The target is phosphoribosyl-ATP pyrophosphatase from Rhodobacterales.

Target sequence: MKIDDLFQVVEDRAKSDPELSWTAQLLSQGSDKCAEKFGEEAIEIIIEAAKKNKAGLIREAADLLYHFVVMLHSNGVKLSDITDELESRKSKSGIEEKKSRIAQ

Starting nanobody, numbered sequentially along the chain: QVQLAESGGGLVQPGGSLRLSCSASGGFSRFHLVGWYRQAPGKQRELVASITNLEDPKTNYADSVKGRFTISRDNVEKRVYLEMNNLKPEDTAVYYCNAQRNIYEYWGQGTQVTVSS

Predicted complex (target, then binder):
């Protein structure tokens, strides 16, 4: 499963009846609750990393990614907003490199 | 791998009671939403009852079973129950346990409930 697919699944589940979908129900509880659930999972993954438990770390990382996407969705943040931000940092670096070349 | 197993189905007279039980390999601690669905012959599967894994759990019931059915969780026994009282012939169906964790949804194999005289 790609990260794009996870965003799409969460977006689709957000449209579901909260009575039928946990994702829909969690989102209906508001962005503060979504962030709280993300924080809880972040603690779990830190514990697995400290234990040097690779299998446990992979499992908790999958759960963390889910809650990260849910939290972002609850705040109206799309994957494209994040990738655009990362790309803009790359473009600024490219602009600075081009300025250096022109000055030569 | 998560496996759900239902038990407690059977034949009962109208007005009778049954208690369904669902167990999960590894228990229910990681599931956020657990529920019971049913499917009568020739009908679509429908939600009967659900319960969340919150500090203050929230339950939901189909209108047709309100006041007669009760869903509960037992973390010590690692089971989810459906208490069915005042059963009616229209409650006859295969009953399925359902559990949701993150984006994943798991189903049991079902247990038959038959209400007839």
């Amino acid at each position: 499963m790609k990260i794009d697919d996870l965003f799409q699944v969460v977006e689709d589940r957000a449209k579901s009846d909260p009575e039928l979908s946990w994702t829909a129900q969690l989102l209906s509880q508001g962005s503060d609750k979504c962030a709280e659930k993300f924080g809880e999972e972040a603690i779990e993954i830190i514990i697995e990393a400290a234990k040097k438990n690779k299998a446990g770390l992979i499992r908790e990382a999958a759960d963390l990614l889910y809650h990260f996407v849910v939290m972002l969705h609850s705040n109206g943040v799309k994957l494209s907003d994040i990738t655009d931000e990362l790309e803009s940092r790359k473009s600024k670096s490219g602009i600075e490199e081009k300025k250096s070349r022109i000055a030569q | 791998q998560v496996q759900l197993a239902e038990s407690g189905g059977g034949l009962v007279q109208p007005g009778g009671s049954l208690r369904l039980s669902c167990s999960a390999s590894g228990g229910f601690s990681r599931f956020h939403l657990v529920g019971w669905y049913r499917q009568a012959p020739g009908k679509q599967r429908e939600l009967v009852a659900s319960i969340t894994n919150l500090e203050d759990p929230k339950t939901n019931y189909a209108d047709s079973v309100k006041g007669r059915f009760t869903i509960s969780r037992d973390n010590v026994e690692k089971r989810v129950y459906l208490e069915m009282n005042n059963l009616k012939p229209e409650d006859t169906a295969v009953y399925y346990c359902n559990a949701q964790r993150n984006i994943y949804e798991y189903w049991g194999q079902g247990t038959q409930v038959t209400v007839s005289s």

All structures and binding effects described here are computational predictions, not measurements.

## Design 1: position 33

Introducing p.Leu33Met into the binder's CDR1 raises its predicted affinity for the target. Leu33 packs only against target Trp22, whereas methionine also reaches Leu20 and Ser21, probably because its long, flexible chain follows the surface better. Binder Thr52 and Leu54 also settle against Trp22. The mutation is carried forward.

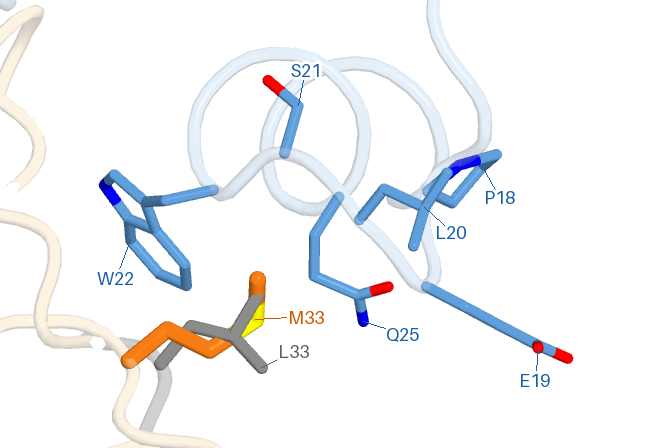
p.Leu33Met beside target Leu20, Ser21 and Trp22, with the old side chain gray, the new one orange and target residues blue. The close-ups each come from a single predicted structure, whose polar contacts are dashed; the text counts only contacts that most of the models share.

## Design 2: CDR1, CDR2 and CDR3

For the binder carrying p.His32Met, p.Lys58Thr, p.Gln100Tyr and p.Ile103Phe, predicted association is strongly disfavored relative to the best design so far. No reliable complex emerges. The mutations remove side chains that hydrogen-bond to target Trp22 (His32) and to the backbone of Leu20 and Trp22 (Gln100), but their effects cannot be separated.

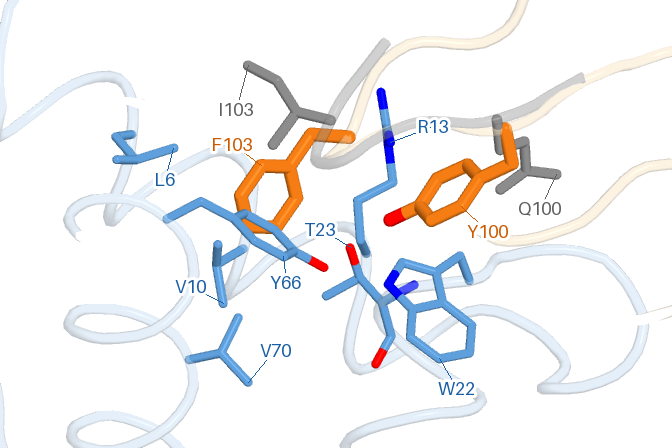
p.Ile103Phe and p.Gln100Tyr, laid onto the earlier pose, near target Leu6, Trp22 and Tyr66.

## Design 3: position 31

With p.Phe31Asp, the modelled binder appears to bind about as tightly. Neither side chain makes steady contact with the target, which may explain the indifference, although binder Arg101 loses its salt bridge to target Asp63. The mutation is not kept.

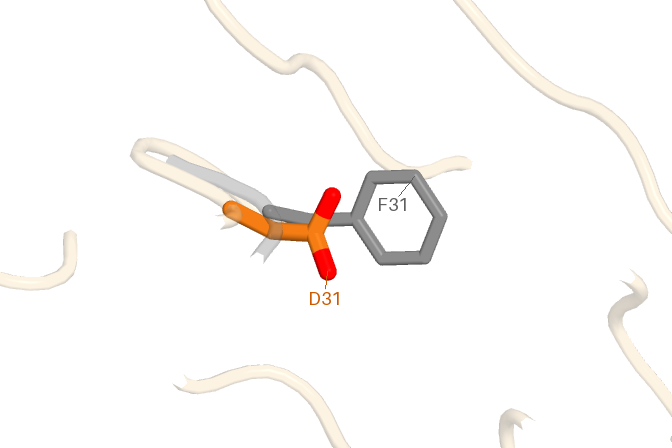
p.Phe31Asp, with no target residue close enough to be drawn.

## Design 4: position 32

Introducing p.His32Tyr lowers predicted affinity. Tyrosine still packs against target Trp22, but trades histidine's hydrogen bond to that residue for one to target His67. Binder Met33 also loses contact with target Leu20, suggesting that the larger ring disturbs the neighboring fit. His32 stays.

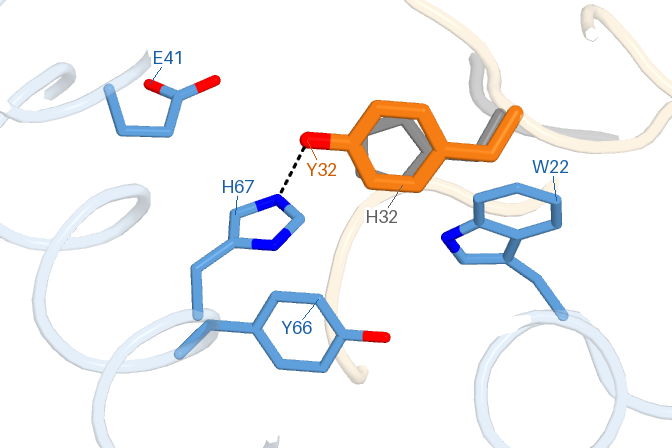
p.His32Tyr near target Trp22 and His67.

## Design 5: CDR2 and position 100

With p.Ser50Asp, p.Thr52Ser, p.Leu54Trp and p.Gln100Asn, predicted association is strongly disfavored. The binder finds no dependable placement, so the new contacts are unknown. The original Thr52, Leu54 and Gln100 all touch target Trp22, and reshaping them together may undo the fit around its ring.

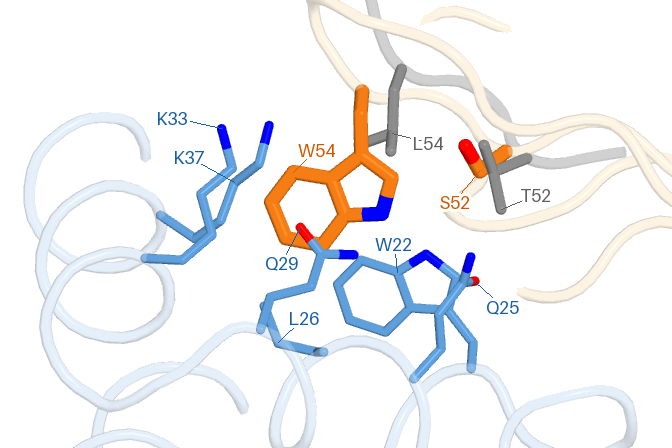
p.Leu54Trp and p.Thr52Ser near target Trp22, Gln25 and Leu26.

## Design 6: positions 33, 58, 102 and 103

With p.Met33Ile, p.Lys58Asn, p.Asn102Lys and p.Ile103Val, the modelled binder appears to bind far less tightly. Its position on the target is uncertain. Met33 and the Asn102 hydrogen bond to target Asp63 are gone, and valine offers less surface to the hydrophobic patch of target Met1, Leu6, Val9 and Tyr66. Any of these could contribute.

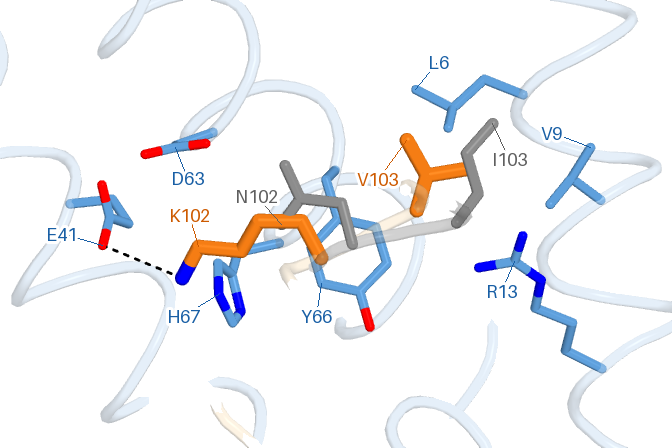
p.Ile103Val and p.Asn102Lys near target Leu6, Asp63 and Tyr66.

## Design 7: positions 33, 52, 54 and 102

Introducing p.Met33Val, p.Thr52Ala, p.Leu54Tyr and p.Asn102Trp sharply lowers predicted affinity. No credible arrangement results. Shorter residues at 33 and 52 may leave target Trp22 poorly covered, and tryptophan may be too bulky beside target Asp63 and Tyr66.

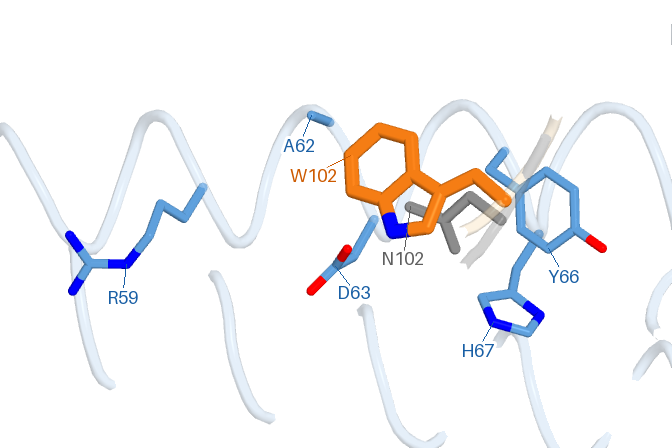
p.Asn102Trp near target Asp63, Tyr66 and His67.

## Design 8: positions 31, 54, 55 and 102

For the binder carrying p.Phe31Asp, p.Leu54Phe, p.Glu55Gly and p.Asn102Ala, predicted association is strongly favored over the best design so far. Leu54 touches only target Trp22, but the broad ring of Phe54 also lies against Gln25, Leu26, Gln29, Lys33 and Lys37. Gly55, replacing a glutamate with no steady contact, may give the loop freedom to fit.

Position 102 gives up its hydrogen bond to target Asp63, but as alanine it adds packing on Trp22 and a backbone bond to Arg13. Binder Asp31 makes a backbone bond to target Trp22, and binder Arg101 gains a salt bridge to target Glu41, while His32 and Thr52 leave Trp22. The interface rearranges, so no single mutation earns the credit. All four are carried forward.

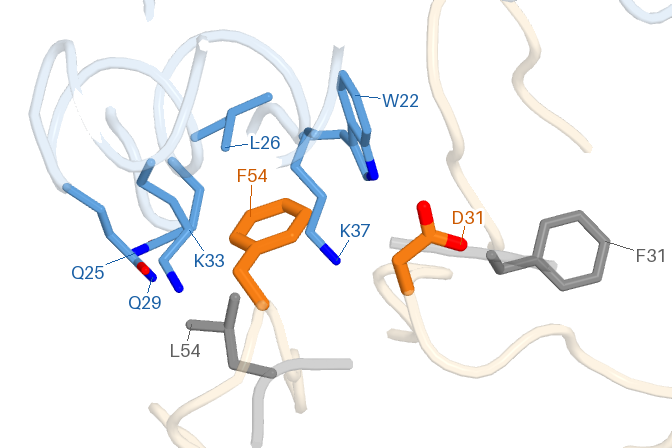
p.Leu54Phe and p.Phe31Asp near target Trp22, Leu26 and Lys37, with the old binder laid onto the new pose.

## Design 9: position 54 and CDR3

With p.Phe54Ile, p.Arg101Phe, p.Ala102Thr and p.Tyr104His, the modelled binder appears to bind much less tightly. Ile54 no longer reaches target Lys33 or Lys37, and Phe101 packs on target Trp22 but cannot form arginine's salt bridges to Glu41 and Asp63. These losses are plausible causes, since Thr102 preserves alanine's contacts and position 104 remains peripheral.

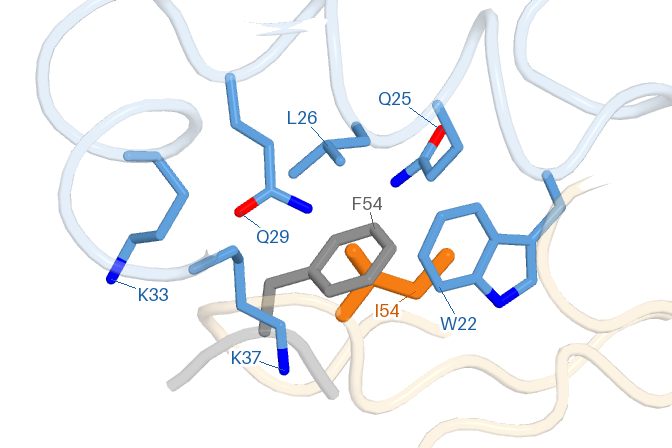
p.Phe54Ile near target Trp22, Leu26 and Lys33.

## Design 10: position 101

Introducing p.Arg101Tyr lowers predicted affinity. Tyrosine packs against target Trp22 and Asp63 and hydrogen-bonds to Glu41, but the salt bridges disappear, as does the backbone bond from binder Phe54 to target Lys33. This isolated mutation suggests that the acidic site prefers a positive charge to a neutral ring. Arg101 stays.

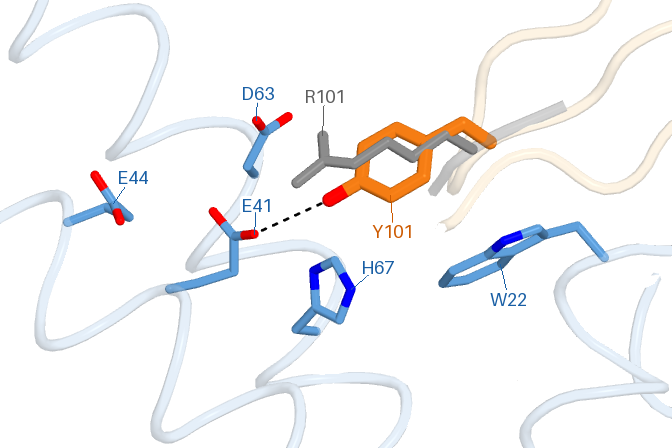
p.Arg101Tyr near target Trp22, Glu41 and Asp63.

## Design 11: position 31 and CDR3

With p.Asp31Gly, p.Arg101Ser, p.Ile103Leu and p.Tyr104Arg, predicted association is strongly disfavored. Gly31 keeps the backbone bond to target Trp22, but Ser101 forms no salt bridges, and Leu103 loses target Met1 and the backbone bond to Arg13. Arg104 pairs with target Asp63, apparently without making up for these losses.

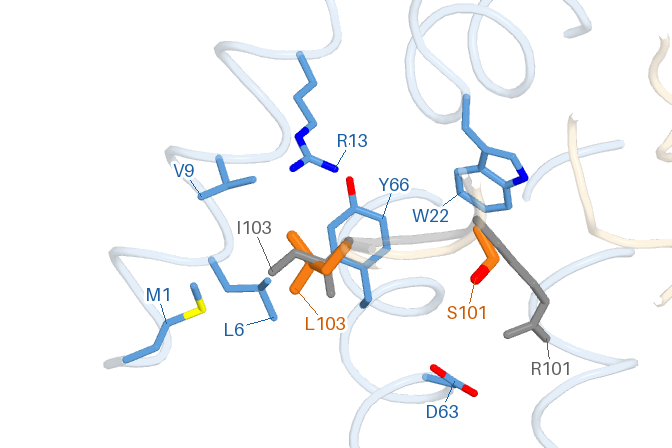
p.Ile103Leu and p.Arg101Ser near target Met1, Arg13 and Asp63.

## Design 12: positions 52 and 104

With p.Thr52Val and p.Tyr104Asp, the modelled binder appears to bind more tightly. Valine replaces threonine's hydroxyl with a methyl group and packs against target Gln25, previously only grazed. Binder Met33 also reaches Gln25, while Phe54 shifts its backbone bond from target Lys33 to Gln29 and leaves Lys37.

Position 104 moves from the edge of target Ala62 and Asp63 toward Arg13, where a negative charge may be more welcome, although contact remains faint. Either mutation could be responsible, and both are carried forward.

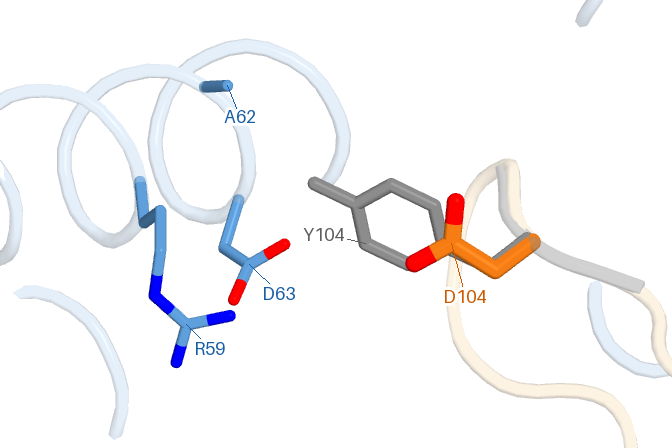
p.Tyr104Asp near target Arg59, Ala62 and Asp63.

## Design 13: positions 30, 52, 100 and 101

Introducing p.Arg30Gly, p.Val52Ile, p.Gln100Ser and p.Arg101Tyr lowers predicted affinity. Ile52 still packs on target Gln25, but the salt bridges from Arg30 to target Glu40 and from Arg101 to target Glu41 and Asp63 vanish. Ser100 seems too short for glutamine's hydrogen bonds to the target backbone at Leu20 and Trp22.

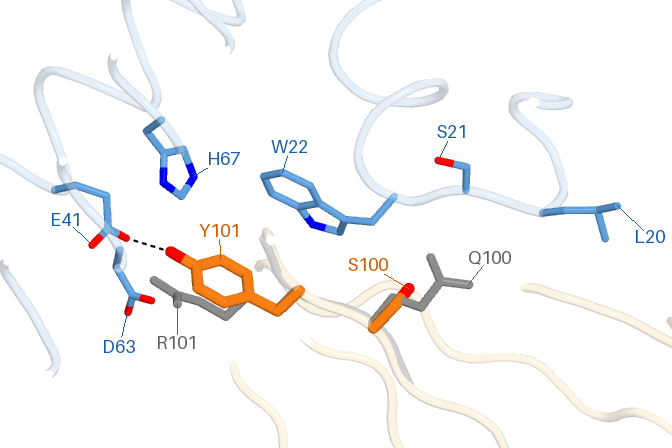
p.Arg101Tyr and p.Gln100Ser near target Leu20, Trp22 and Glu41.

## Design 14: positions 33, 52, 55 and 103

For the binder carrying p.Met33Phe, p.Val52Phe, p.Gly55Asp and p.Ile103Leu, predicted association is disfavored. Phe52 adds contact with target Trp22, Asp55 pairs with target Lys33, and Leu103 reaches target Leu6. However, Phe33 loses target Glu19, Ser21 and Gln25, and binder framework residues Tyr37 and Leu47 lose contacts. The rigid rings may hold this part of the binder away.

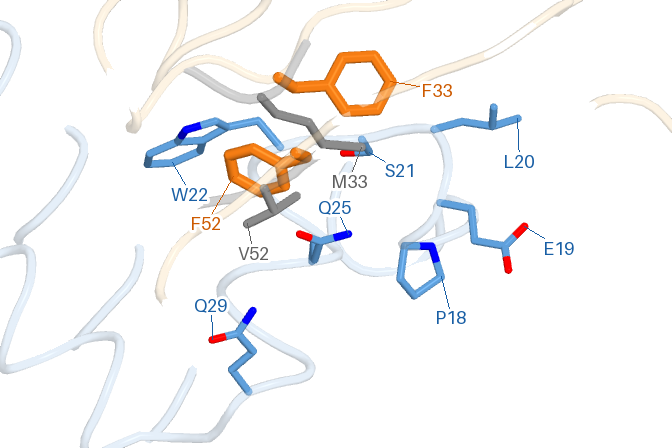
p.Met33Phe and p.Val52Phe near target Leu20, Trp22 and Gln25.

## Design 15: positions 30, 54, 56 and 101

With p.Arg30Tyr, p.Phe54Ser, p.Asp56Gln and p.Arg101Ser, the modelled binder appears to bind far less tightly. Neutral replacements erase the salt bridges of both arginines and that of Asp56 to target Lys33. Ser54 also gives up the packing on target Trp22, Gln25 and Leu26, so charge pairing and hydrophobic contact probably suffer together.

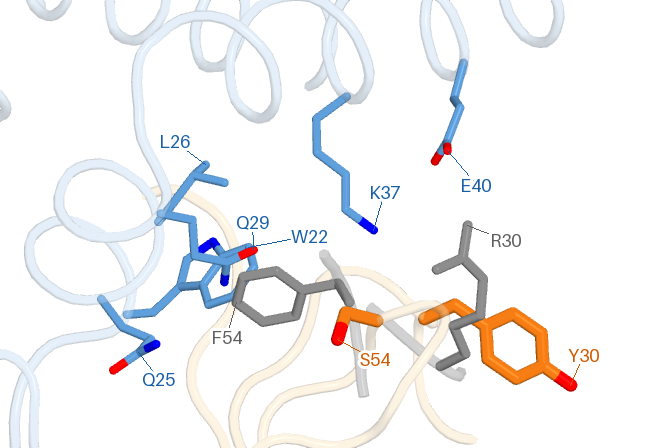
p.Phe54Ser and p.Arg30Tyr near target Trp22, Leu26 and Glu40.

## Design 16: positions 52 and 103

Introducing p.Val52Asp and p.Ile103Leu greatly lowers predicted affinity. Asp52 still touches target Gln25, but may pay for burying a charge, and binder Phe54 and Asp56 lose their backbone bonds to target Gln29. Leu103 keeps target Tyr66 but loses Met1 and the bond to Arg13. Either mutation could dominate.

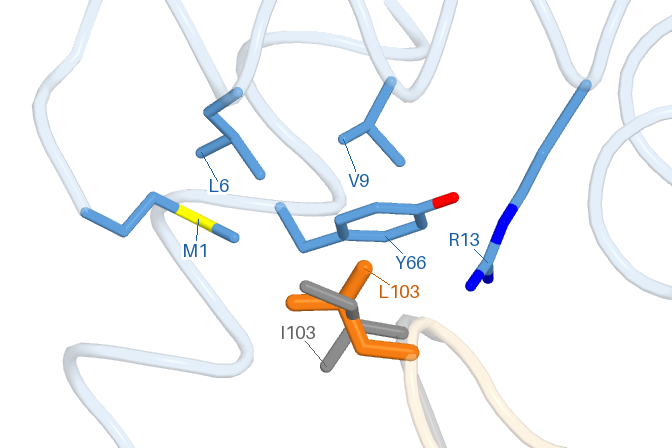
p.Ile103Leu near target Met1, Arg13 and Tyr66.

## Design 17: positions 30, 54, 56 and 103

With p.Arg30Ser, p.Phe54Leu, p.Asp56Gly and p.Ile103Leu, predicted association is disfavored. Leu54 preserves phenylalanine's contacts, but Ser30 and Gly56 abandon the salt bridges to target Glu40 and Lys33. Leu103 exchanges target Met1 for Leu6 and loses the bond to Arg13. The missing polar contacts are a likely cause.

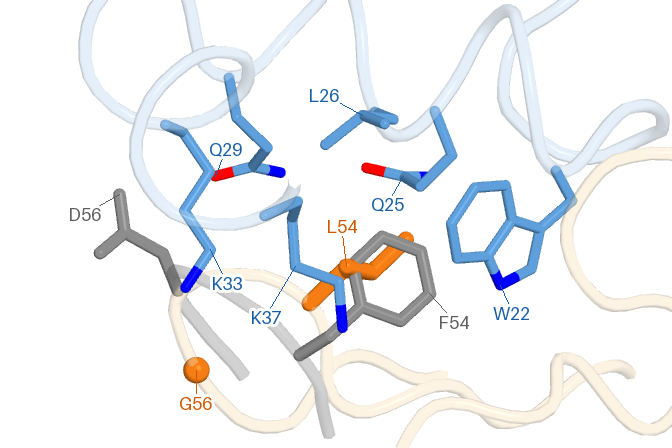
p.Phe54Leu and p.Asp56Gly near target Trp22, Gln29 and Lys33.

## Design 18: positions 31, 55, 56 and 101

With p.Asp31Gly, p.Gly55Ala, p.Asp56Tyr and p.Arg101Ala, the modelled binder appears to bind much less tightly. Removing Asp31 relieves its proximity to the like charges of target Glu40 and Glu41, but sacrifices its salt bridge to Lys37 and backbone bond to Trp22. The other replacements make no steady contact, leaving target Lys33, Glu41 and Asp63 without their former partners.

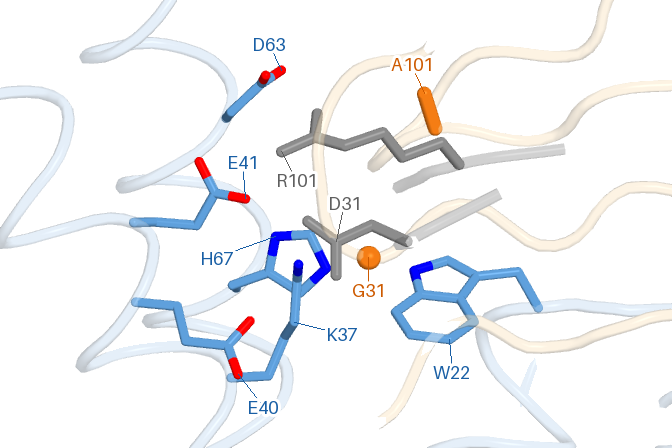
p.Asp31Gly and p.Arg101Ala near target Lys37, Glu41 and Asp63.

## Design 19: position 30 and CDR2

Introducing p.Arg30Gly, p.Ser50Asp, p.Gly55Ala and p.Lys58Gln lowers predicted affinity. The salt bridge to target Glu40 disappears, as does the backbone bond from binder Asp31 to target Trp22. Asp50 places a negative charge near target Glu19, which may be unfavorable, while Ala55 and Gln58 make little or no contact.

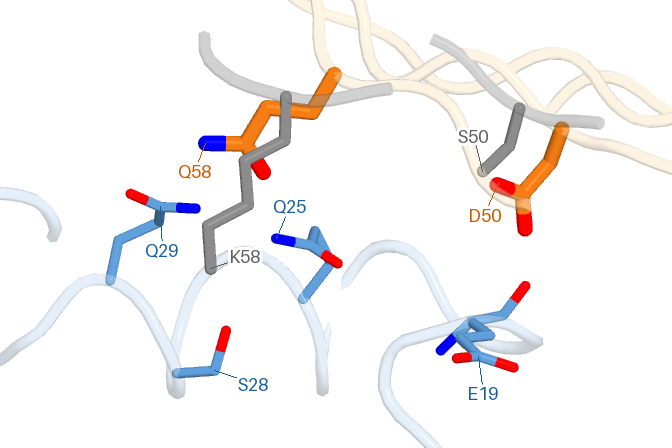
p.Lys58Gln and p.Ser50Asp near target Glu19, Gln25 and Gln29.

## What the target wants

Design 12 is the best overall, with a confidently modelled interface and much stronger predicted binding than the starting nanobody. It carries p.Phe31Asp, p.Leu33Met, p.Thr52Val, p.Leu54Phe, p.Glu55Gly, p.Asn102Ala and p.Tyr104Asp.

Final sequence: QVQLAESGGGLVQPGGSLRLSCSASGGFSRDHMVGWYRQAPGKQRELVASIVNFGDPKTNYADSVKGRFTISRDNVEKRVYLEMNNLKPEDTAVYYCNAQRAIDEYWGQGTQVTVSS

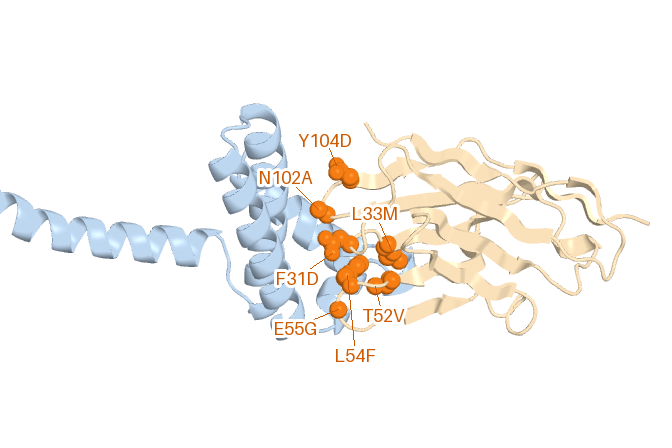
The final complex, with the target pale blue, the binder pale orange and side chains that differ from the start as orange spheres.

The predictions favor a binder that surrounds target Trp22 and its neighbors. This calls for flexible Met33, compact nonpolar Val52, aromatic Phe54 and small Ala102, with Gln100 reaching the target backbone. Framework Tyr37, Leu47 and Asn60 cover target Glu19 and Leu20, while hydrophobic Ile103 packs on target Met1 and Tyr66 and bonds through its backbone to Arg13.

Around this core, the predictions favor complementary charges: binder Arg101 against target Glu41 and Asp63, Arg30 against Glu40, Asp31 against Lys37, and Asp56 against Lys33.

Single mutations support methionine over leucine at 33 and argue against tyrosine at 32 or 101. Less certainly, because these changes come in groups, the predictions favor keeping the salt bridges, Gln100 and Ile103, and avoiding a charge at 52, a small polar residue at 54, or bulky rings at 33 and 52 together.